# Side-chain swaps in a nanobody against a Bacteroidaceae DUF4248 protein

The starting design was a nanobody (VHH) modelled against the helices and adjoining loops of a DUF4248 domain-containing protein from Bacteroidaceae. All structures and binding effects described here were computed, and none was measured.

Target sequence, possibly one domain of the protein: MFDGLPEKGYICIKTKRTYMENFQIRSYGKSELALCYSPDITESAARRKLMRWIDRKPGLMGAMRAAGYNELSHTFLPLEVKLIVEALGEP

Starting nanobody: DVQLVESGGGLVQPGGSLRLSCAASGFTFNIFFSGWFRQAPGKEREFIGAIFPSDGEAYYAVSEKGRFTISRDNSKNTLYLQMNSLRPEDTAVYYCAAFVSVTTGGDDGWEAYWGQGTLVTVSS

Structure prediction before any mutation:
């Protein structure tokens, strides 16, 4: 049992602490995934930063839109998460 | 000289099955992922699913409910779409696509290559 495990919602941040397996490809909230990449800033700042990285990666947003990316959704689907980590690397 | 050629389309009755093939030539090692799309008459192109060589895993559109299976045979450099329990609304031109990593102007990114399509008609 790991001391210092934070409250719920920090699974990504705590992967090192529980067991350092691989990042899981699954559905993520957009803010949830953004905090995996930038854990030390606010949710809204992390989300804006992640979206900037996605927009700047040549071809990534195009591939996401080809796969049906919904800008209005609050979540990334597993394929969208897979595309993001293939392009940007795992958090 | 990258080319993708779909085959296996045709006329099939509702409830039937077809297996589509997409033979790739001109590359084998630069593909980030490849997948299947379709375009029904009068509709926008719709994503079906994709497979990633990095882990061999297939990912499907939310609207796909287990009737279609994507697989790849690396020895033949061929992507497959197995379609079962076909319905008239599956009538469309089916396209395969490969997203290939490129480095242009100092940035890495992806470029899409598309096949010409194969027609699937599901009609009683």
């Amino acid at each position: 049992m790991f001391d210092g495990l934070p409250e719920k919602g920090y699974i990504c941040i705590k992967t090192k602490r529980t067991y350092m397996e691989n990042f899981q490809i699954r559905s993520y909230g957009k803010s949830e995934l953004a905090l995996c990449y930038s854990p030390d800033i606010t949710e809204s700042a992390a989300r804006r930063k992640l979206m900037r990285w996605i927009d700047r990666k040549p071809g990534l947003m195009g591939a996401m839109r080809a796969a049906g990316y919904n800008e209005l959704s609050h979540t990334f689907l597993p394929l969208e998460v897979k595309l993001i980590v293939e392009a940007l690397g795992e958090p | 000289d990258v080319q993708l050629v779909e085959s296996g389309g045709g006329l099939v009755q509702p409830g039937g099955s077809l297996r589509l093939s997409c033979a790739a030539s001109g590359f084998t090692f630069n593909i980030f992922f490849s997948g299947w799309f379709r375009q029904a008459p009068g509709k926008e192109r719709e994503f079906i699913g994709a497979i990633f060589p990095s882990d061999g895993e297939a990912y499907y559109a939310v609207s796909e409910k287990g009737r279609f299976t994507i697989s790849r045979d690396n020895s033949k450099n061929t992507l497959y779409l197995q379609m079962n329990s076909l319905r008239p609304e599956d009538t469309a031109v089916y396209y395969c696509a490969a997203f290939v990593s490129v480095t242009t102007g100092g940035d890495d990114g992806w470029e899409a290559y598309w096949g010409q399509g194969t027609l699937v008609t599901v009609s009683s």

Numbering is sequential along each chain, not by an antibody scheme. Residues belong to the nanobody unless marked as the target's.

In CDR2, Phe52 lay against target Leu79, Lys82, Leu83 and Glu86, and Tyr59 against target Ile25, Pro78, Leu79 and Lys82. Ser54 hydrogen-bonded to target Lys82 and Glu86, while Asp55 formed a salt bridge with that lysine. Phe33 in CDR1 met target Ala63 and Leu83. In CDR3, Phe99 touched target Ala63, Asp108 paired with target Lys57, and Trp110 covered a nonpolar patch. Framework residues Phe37, Phe47 and Val62 together contacted target Ala66, Ala67, Leu77 and Leu79.

Each variant was made from, and compared with, the working design, meaning the best design up to that point.

## CDR2 and the surface around target Lys82

Tyr59→Asp + Gly109→Tyr ranked far lower than the starting design and gave no reliable pose. A short carboxylate replaced a ring on a largely nonpolar surface, while a CDR3 glycine that had grazed target Pro58 became bulky. Either lost packing or crowding could have been responsible.

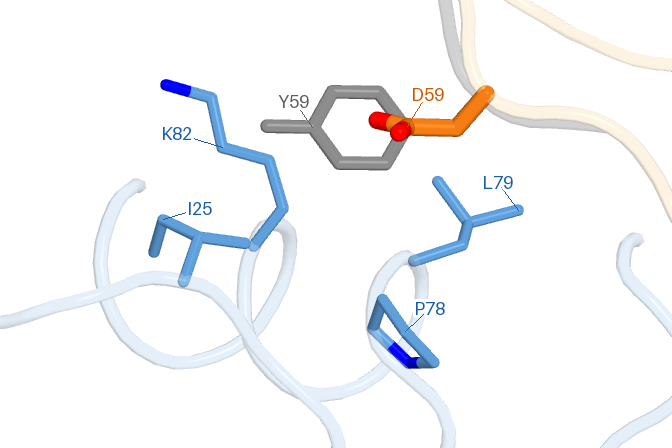
Tyr59→Asp overlaid on the earlier pose near target Ile25, Pro78, Leu79 and Lys82, with the old side chain gray, the new one orange and target residues blue. These views use one predicted model apiece and draw its polar contacts as dashes; some don't hold up in repeat predictions, and the text doesn't count them.

With Phe52→Val + Asp55→Lys, predicted affinity was much lower, and the nanobody could not be placed with confidence. Valine probably covered less of the target helix than the ring had, and lysine put a positive charge where aspartate had paired with target Lys82.

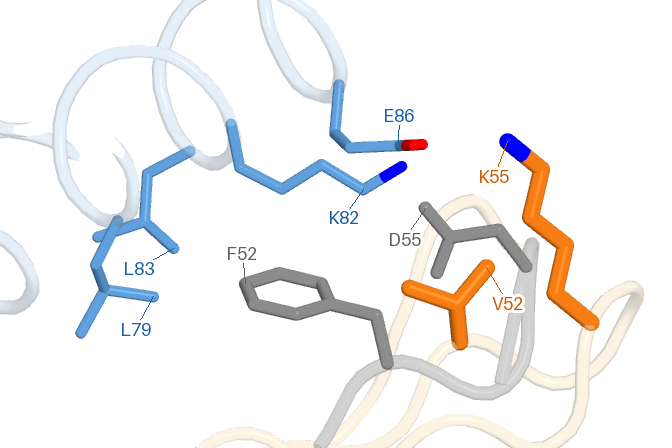
Phe52→Val + Asp55→Lys, with target Leu79, Lys82, Leu83 and Glu86.

## CDR3 and CDR1 around target Ala63 and Ala87

Asp108→Trp + Trp110→Leu strengthened the modelled interaction and became the working design. Position 108 traded its salt bridge for a backbone hydrogen bond to target Lys57 and packing against target Ala87, which Phe32 also reached. Leu110 kept the main-chain hydrogen bond to target Pro58 and rested on target Gly59, giving up the indole's contacts with target Leu60, Ala63, Leu83 and Ala87. A large ring may have fitted better at 108, although neither swap was tested alone.

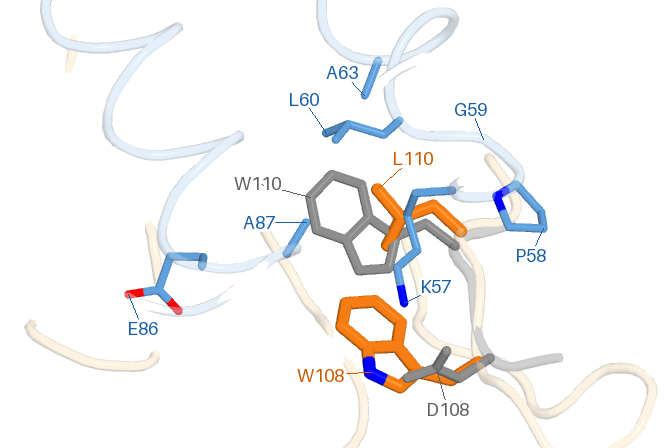
Asp108→Trp + Trp110→Leu, with target Lys57, Pro58, Gly59, Leu60, Ala63, Glu86 and Ala87.

Phe32→Leu + Phe99→Trp ranked higher, and both swaps were carried into the working design. Phe32 had touched target Leu83, Glu86 and Ala87, whereas leucine retained only the glutamate. Trp99 extended from target Ala63 to Ala66, whose small methyl groups can accommodate a broad ring. Phe52 and Ser54 lost their contacts with target Glu86. The gain could not be assigned to either swap.

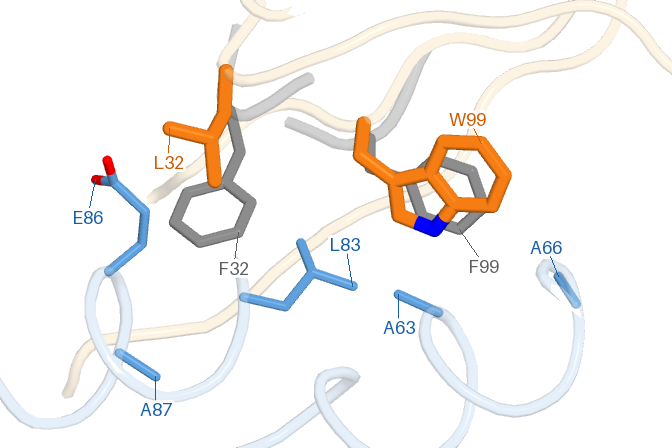
Phe32→Leu + Phe99→Trp, with target Ala63, Ala66, Leu83, Glu86 and Ala87.

The modelled interaction became far weaker with Leu32→Val + Phe33→Val, and no dependable pose emerged. Short, branched valines probably could not reach target Glu86 as Leu32 had, or span target Ala63 and Leu83 as Phe33 had.

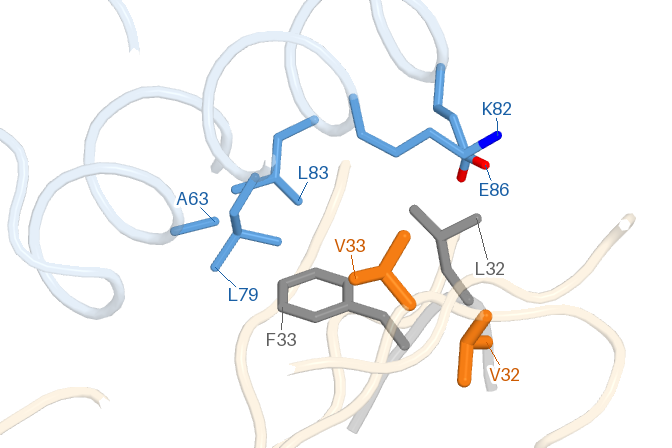
Leu32→Val + Phe33→Val, with target Ala63, Leu79, Lys82, Leu83 and Glu86.

Phe29→Ser + Trp99→Phe left predicted affinity about the same and was not kept. Position 29 in CDR1 had no lasting target contact in either form. Phe99 held target Ala63 but lost target Ala66, suggesting that the extra reach of tryptophan mattered little here.

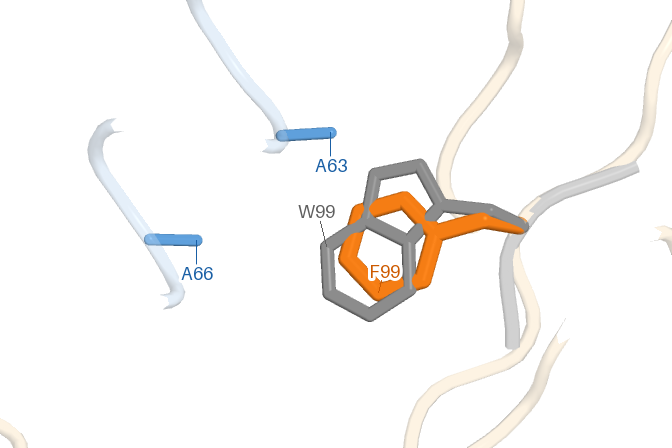
Trp99→Phe, with target Ala63 and Ala66.

## The CDR2 face and surrounding loop positions

Glu57→Ser + Thr104→Val ranked about level with the working design, which was retained. Neither original residue had engaged the target steadily. Ser57 in CDR2 only brushed target Lys82, and Val104 in CDR3 only brushed target Pro58, apparently too lightly to matter.

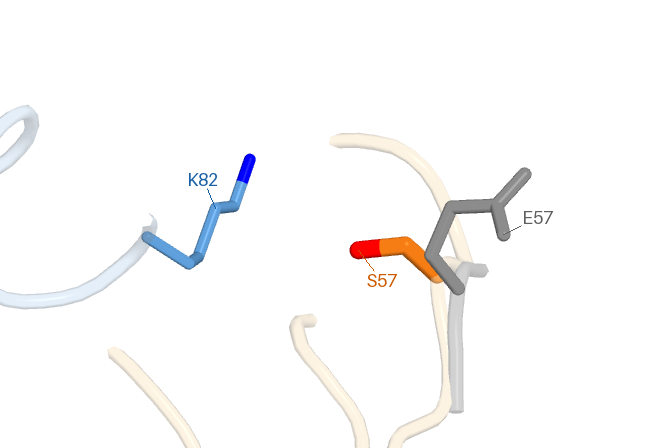
Glu57→Ser, with target Lys82.

Phe52→Glu + Tyr59→Trp gave much lower predicted affinity. Glu52 formed a salt bridge with target Lys82, but Asp55 lost its own, and the phenyl ring's packing on target Leu79, Lys82 and Leu83 disappeared. Trp59 kept target Pro78 and Leu79 while losing target Ile25 and Lys82. Although Phe33 gained target Leu79, exchanging one ion pair for another seemingly did not repay the lost packing.

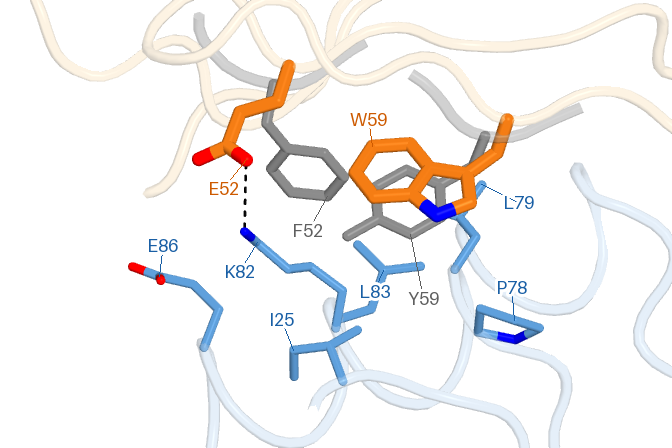
Phe52→Glu + Tyr59→Trp, with target Ile25, Pro78, Leu79, Lys82, Leu83 and Glu86.

Leu32→Tyr + Tyr59→Phe ranked far lower, leaving the binding pose uncertain. Position 32 grew beside target Glu86, while position 59 lost only its hydroxyl. The earlier contacts did not explain so large a drop, and either swap could have caused it.

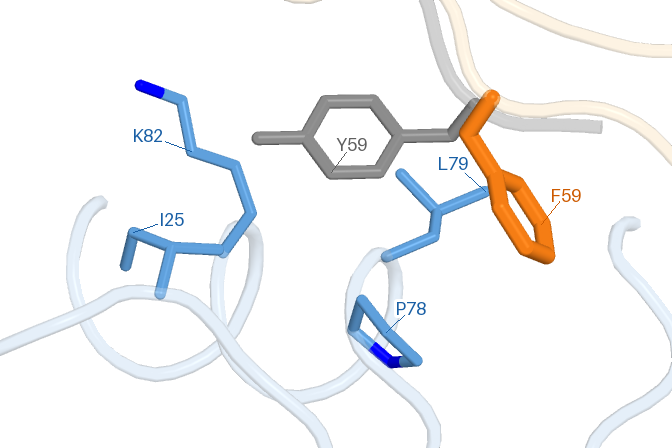
Tyr59→Phe overlaid on the earlier pose, with target Ile25, Pro78, Leu79 and Lys82.

After Pro53→Arg + Ser101→Arg, the modelled interaction was essentially unchanged, and the swaps were dropped. These CDR2 and CDR3 positions lacked steady target contacts before and after. Phe52 and Ser54 regained target Glu86, and Asp107 formed a salt bridge with target Lys57, without net benefit.

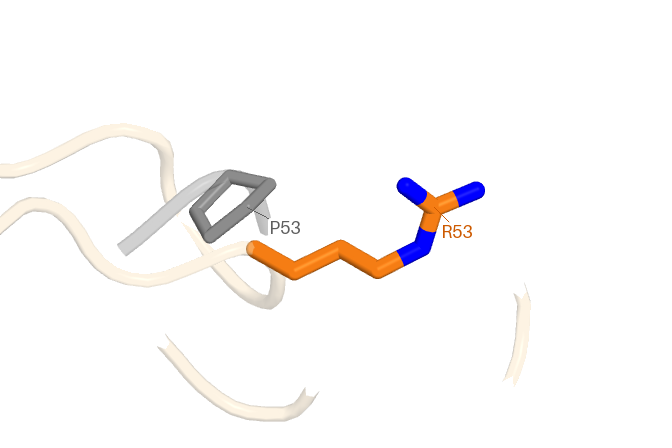
Pro53→Arg, with no target residue near enough to draw.

Tyr59→Met + Trp108→Phe made the modelled interaction much weaker. Methionine retained target Pro78, Leu79 and Lys82 but missed target Ile25. In the working design Trp108 lay against target Lys57, Glu86 and Ala87, and the smaller ring lost the glutamate. Reduced coverage at these sites apparently outweighed new contacts of Phe52 and Ser54 with target Glu86 and of Leu110 with target Leu60.

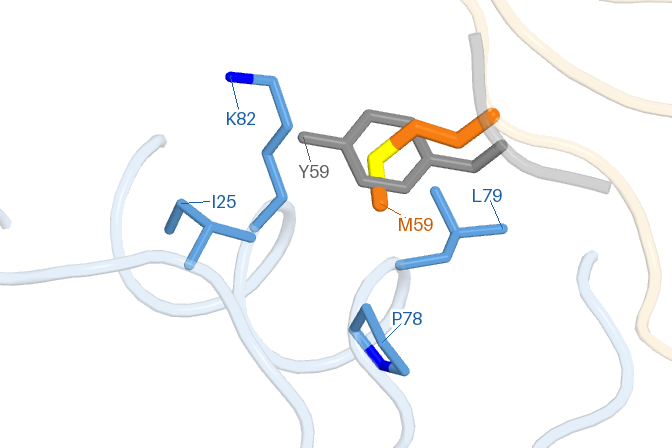
Tyr59→Met, with target Ile25, Pro78, Leu79 and Lys82.

Predicted affinity held steady with Thr103→Pro + Ala112→Pro, so the working design stood. Neither CDR3 position contacted the target consistently in either form, which may explain why prolines were tolerated. Phe52 and Ser54 again reached target Glu86, and Asp107 paired with target Lys57.

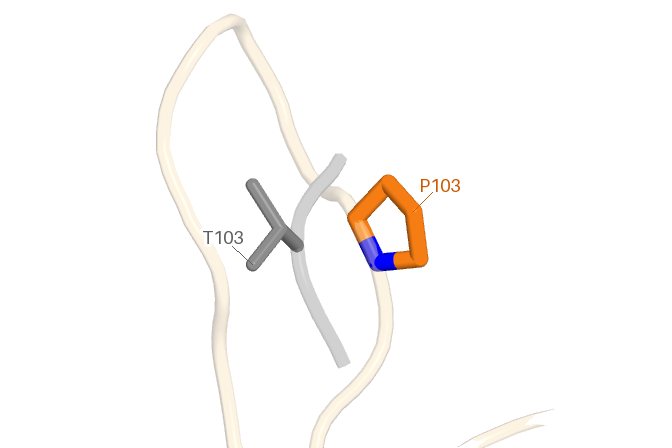
Thr103→Pro, with no target residue close enough to show.

## Aromatic contacts across the CDRs

Phe52→Leu + Trp108→Phe ranked much lower. Leu52 kept target Lys82 but lost target Leu79 and Leu83, and Phe108 retained only target Ala87. The Asp55 salt bridge also broke. A hydrogen bond from Ser54 to target Lys82 and contact between Leu110 and target Leu60 appeared, but seemingly could not compensate for the smaller side chains.

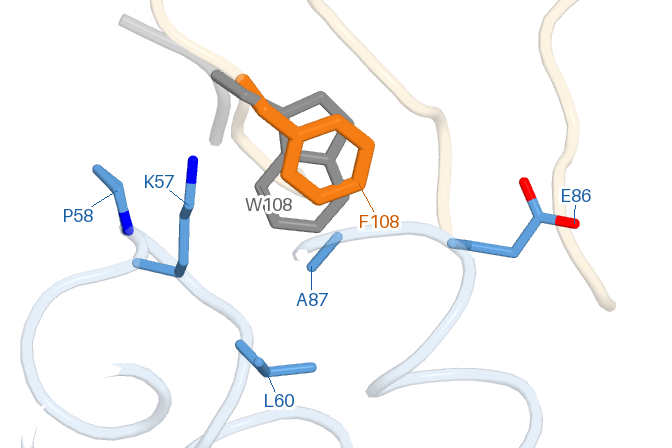
Trp108→Phe, with target Lys57, Pro58, Leu60, Glu86 and Ala87.

For Phe33→Trp + Tyr59→Arg, predicted affinity was far lower. Trp33 preserved the contacts with target Ala63 and Leu83. Arg59 lost target Ile25 and Pro78 and brought a positive charge close to target Lys82, making it the likelier cause. The decline came despite new Ser54 hydrogen bonds to target Lys82 and Glu86.

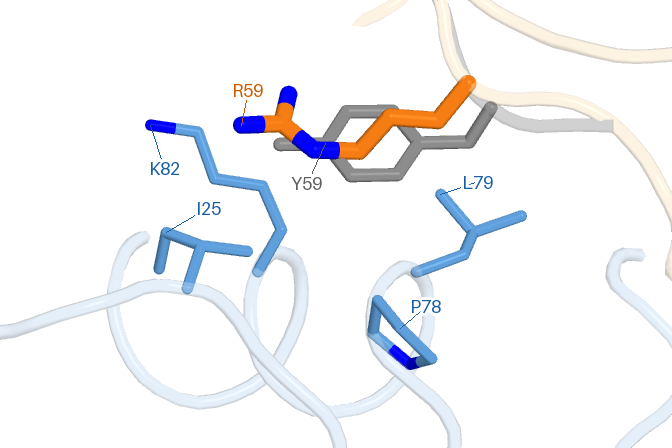
Tyr59→Arg, with target Ile25, Pro78, Leu79 and Lys82.

Trp108→Val + Leu110→Lys greatly weakened the modelled interaction. Neither new residue held a steady contact, so the indole's packing, the contact with target Gly59 and the main-chain bond to target Pro58 were all lost. The nanobody shifted, with Phe52 and Ser54 regaining target Glu86. The original pair had probably anchored CDR3.

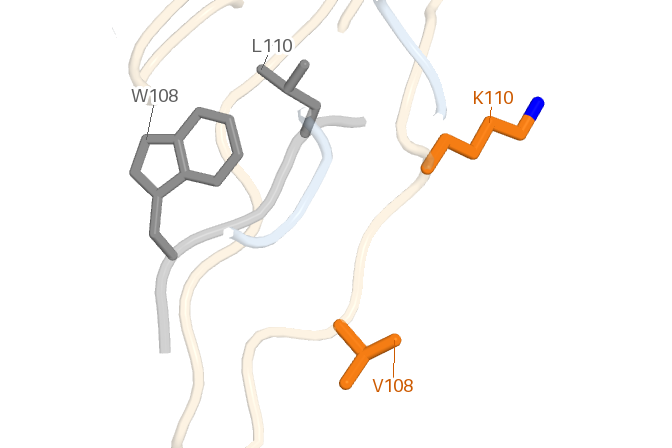
Trp108→Val + Leu110→Lys, with the old binder overlaid on the new pose and no target residue near enough to draw.

Phe52→Glu + Trp99→Met ranked far lower and yielded no trustworthy pose. Glutamate put a charge where a ring had met target Leu79 and Leu83, and methionine removed the flat surface over target Ala63 and Ala66. The earlier Glu52 variant had also fared badly, which pointed to position 52 without isolating it.

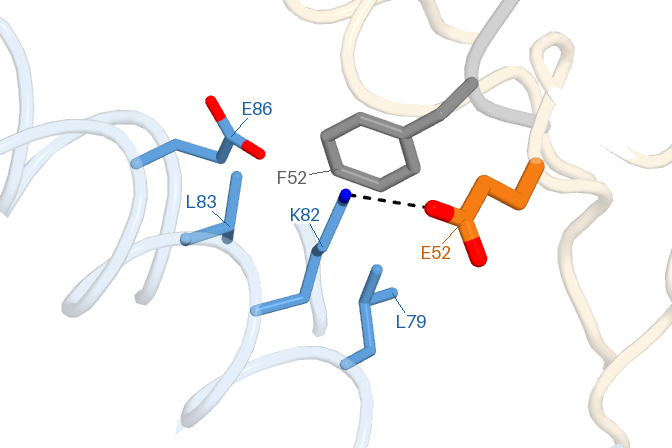
Phe52→Glu, with target Leu79, Lys82, Leu83 and Glu86.

Tyr59→Leu + Trp108→Tyr lowered predicted affinity sharply. Leu59 no longer reached target Ile25 or Pro78, and Tyr108 only skimmed target Lys57, Pro58 and Ala87. A new salt bridge between Glu57 and target Lys82 apparently could not offset the looser packing.

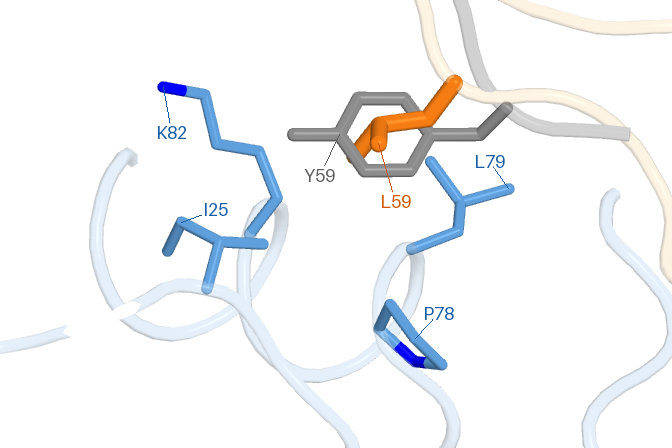
Tyr59→Leu, with target Ile25, Pro78, Leu79 and Lys82.

With Trp99→Phe + Trp108→Ser, the modelled interaction was weaker. Phe99 lost target Ala66, and Ser108 replaced the indole's packing with a hydrogen bond to target Lys57. Because Phe99 had been tolerated earlier, position 108 was the likelier cause. The hydrogen bond, with new contacts from Phe52 to target Glu86 and Leu110 to target Leu60, may have limited the loss.

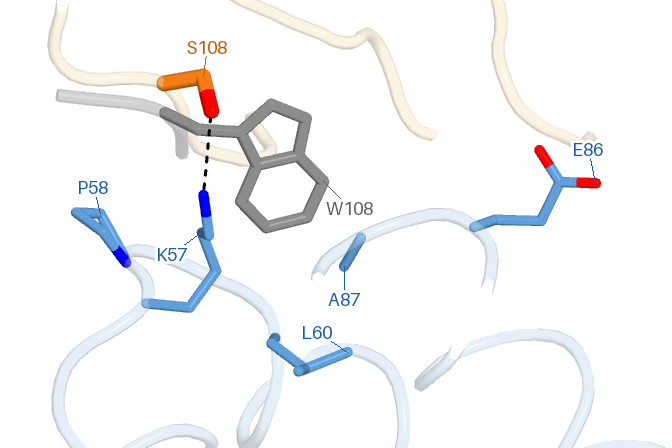
Trp108→Ser, with target Lys57, Pro58, Leu60, Glu86 and Ala87.

Phe33→Tyr + Leu110→Trp ranked much lower, with no well-defined pose. The added hydroxyl may have been poorly suited to target Ala63 and Leu83. Tryptophan had fitted at 110 in the starting design, but with Trp108 present it may have crowded the loop beside target Pro58 and Gly59.

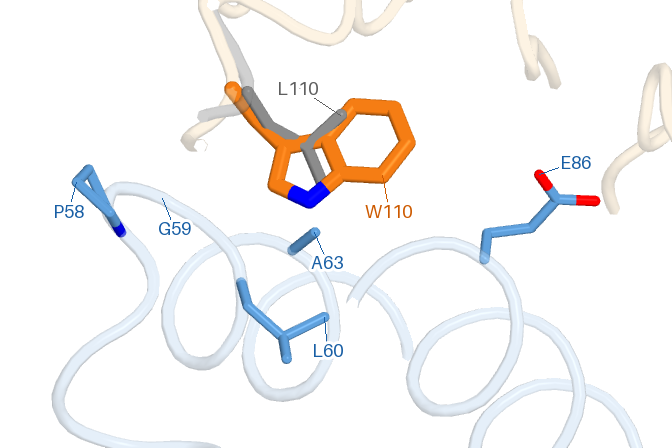
Leu110→Trp overlaid on the earlier pose, with target Pro58, Gly59, Leu60, Ala63 and Glu86.

## The whole interface

The best design carried Phe32→Leu + Phe99→Trp + Asp108→Trp + Trp110→Leu. It ranked far higher than the starting design, and its interface was predicted with confidence.

Final nanobody: DVQLVESGGGLVQPGGSLRLSCAASGFTFNILFSGWFRQAPGKEREFIGAIFPSDGEAYYAVSEKGRFTISRDNSKNTLYLQMNSLRPEDTAVYYCAAWVSVTTGGDWGLEAYWGQGTLVTVSS

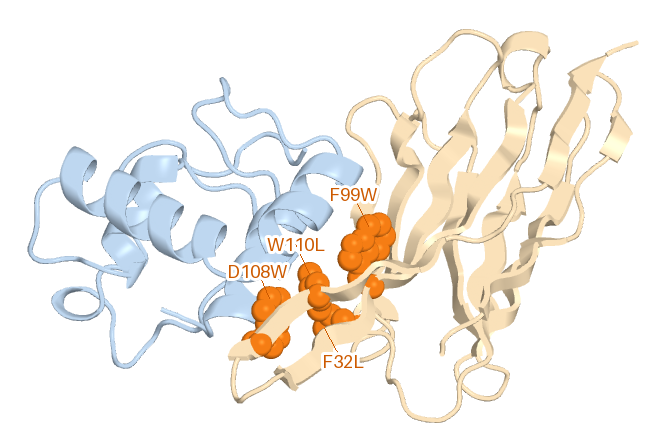
The final complex, with the target pale blue, the nanobody pale orange and side chains that differ from the start as orange spheres.

Because the swaps came in pairs, preferences at single positions remained inferences. The predictions favored aromatic coverage of the target's nonpolar surface: Phe33 on target Ala63 and Leu83, Phe52 on target Leu79 and Leu83, and Tyr59 reaching target Ile25 and Pro78, with an acidic Asp55 beside target Lys82. In CDR3 they favored a broad indole at 108 together with leucine at 110, whose backbone bonded to target Pro58. Leucine suited position 32, and either tryptophan or phenylalanine served at 99. The nonpolar framework contacts were never varied.

The predictions disfavored replacing the rings at 33, 52 or 59, even with related side chains, as well as shrinking Trp108 or placing positive charge next to target Lys82. Swaps outside the contact surface brought no predicted gain, and added polar contacts did not make up for lost packing.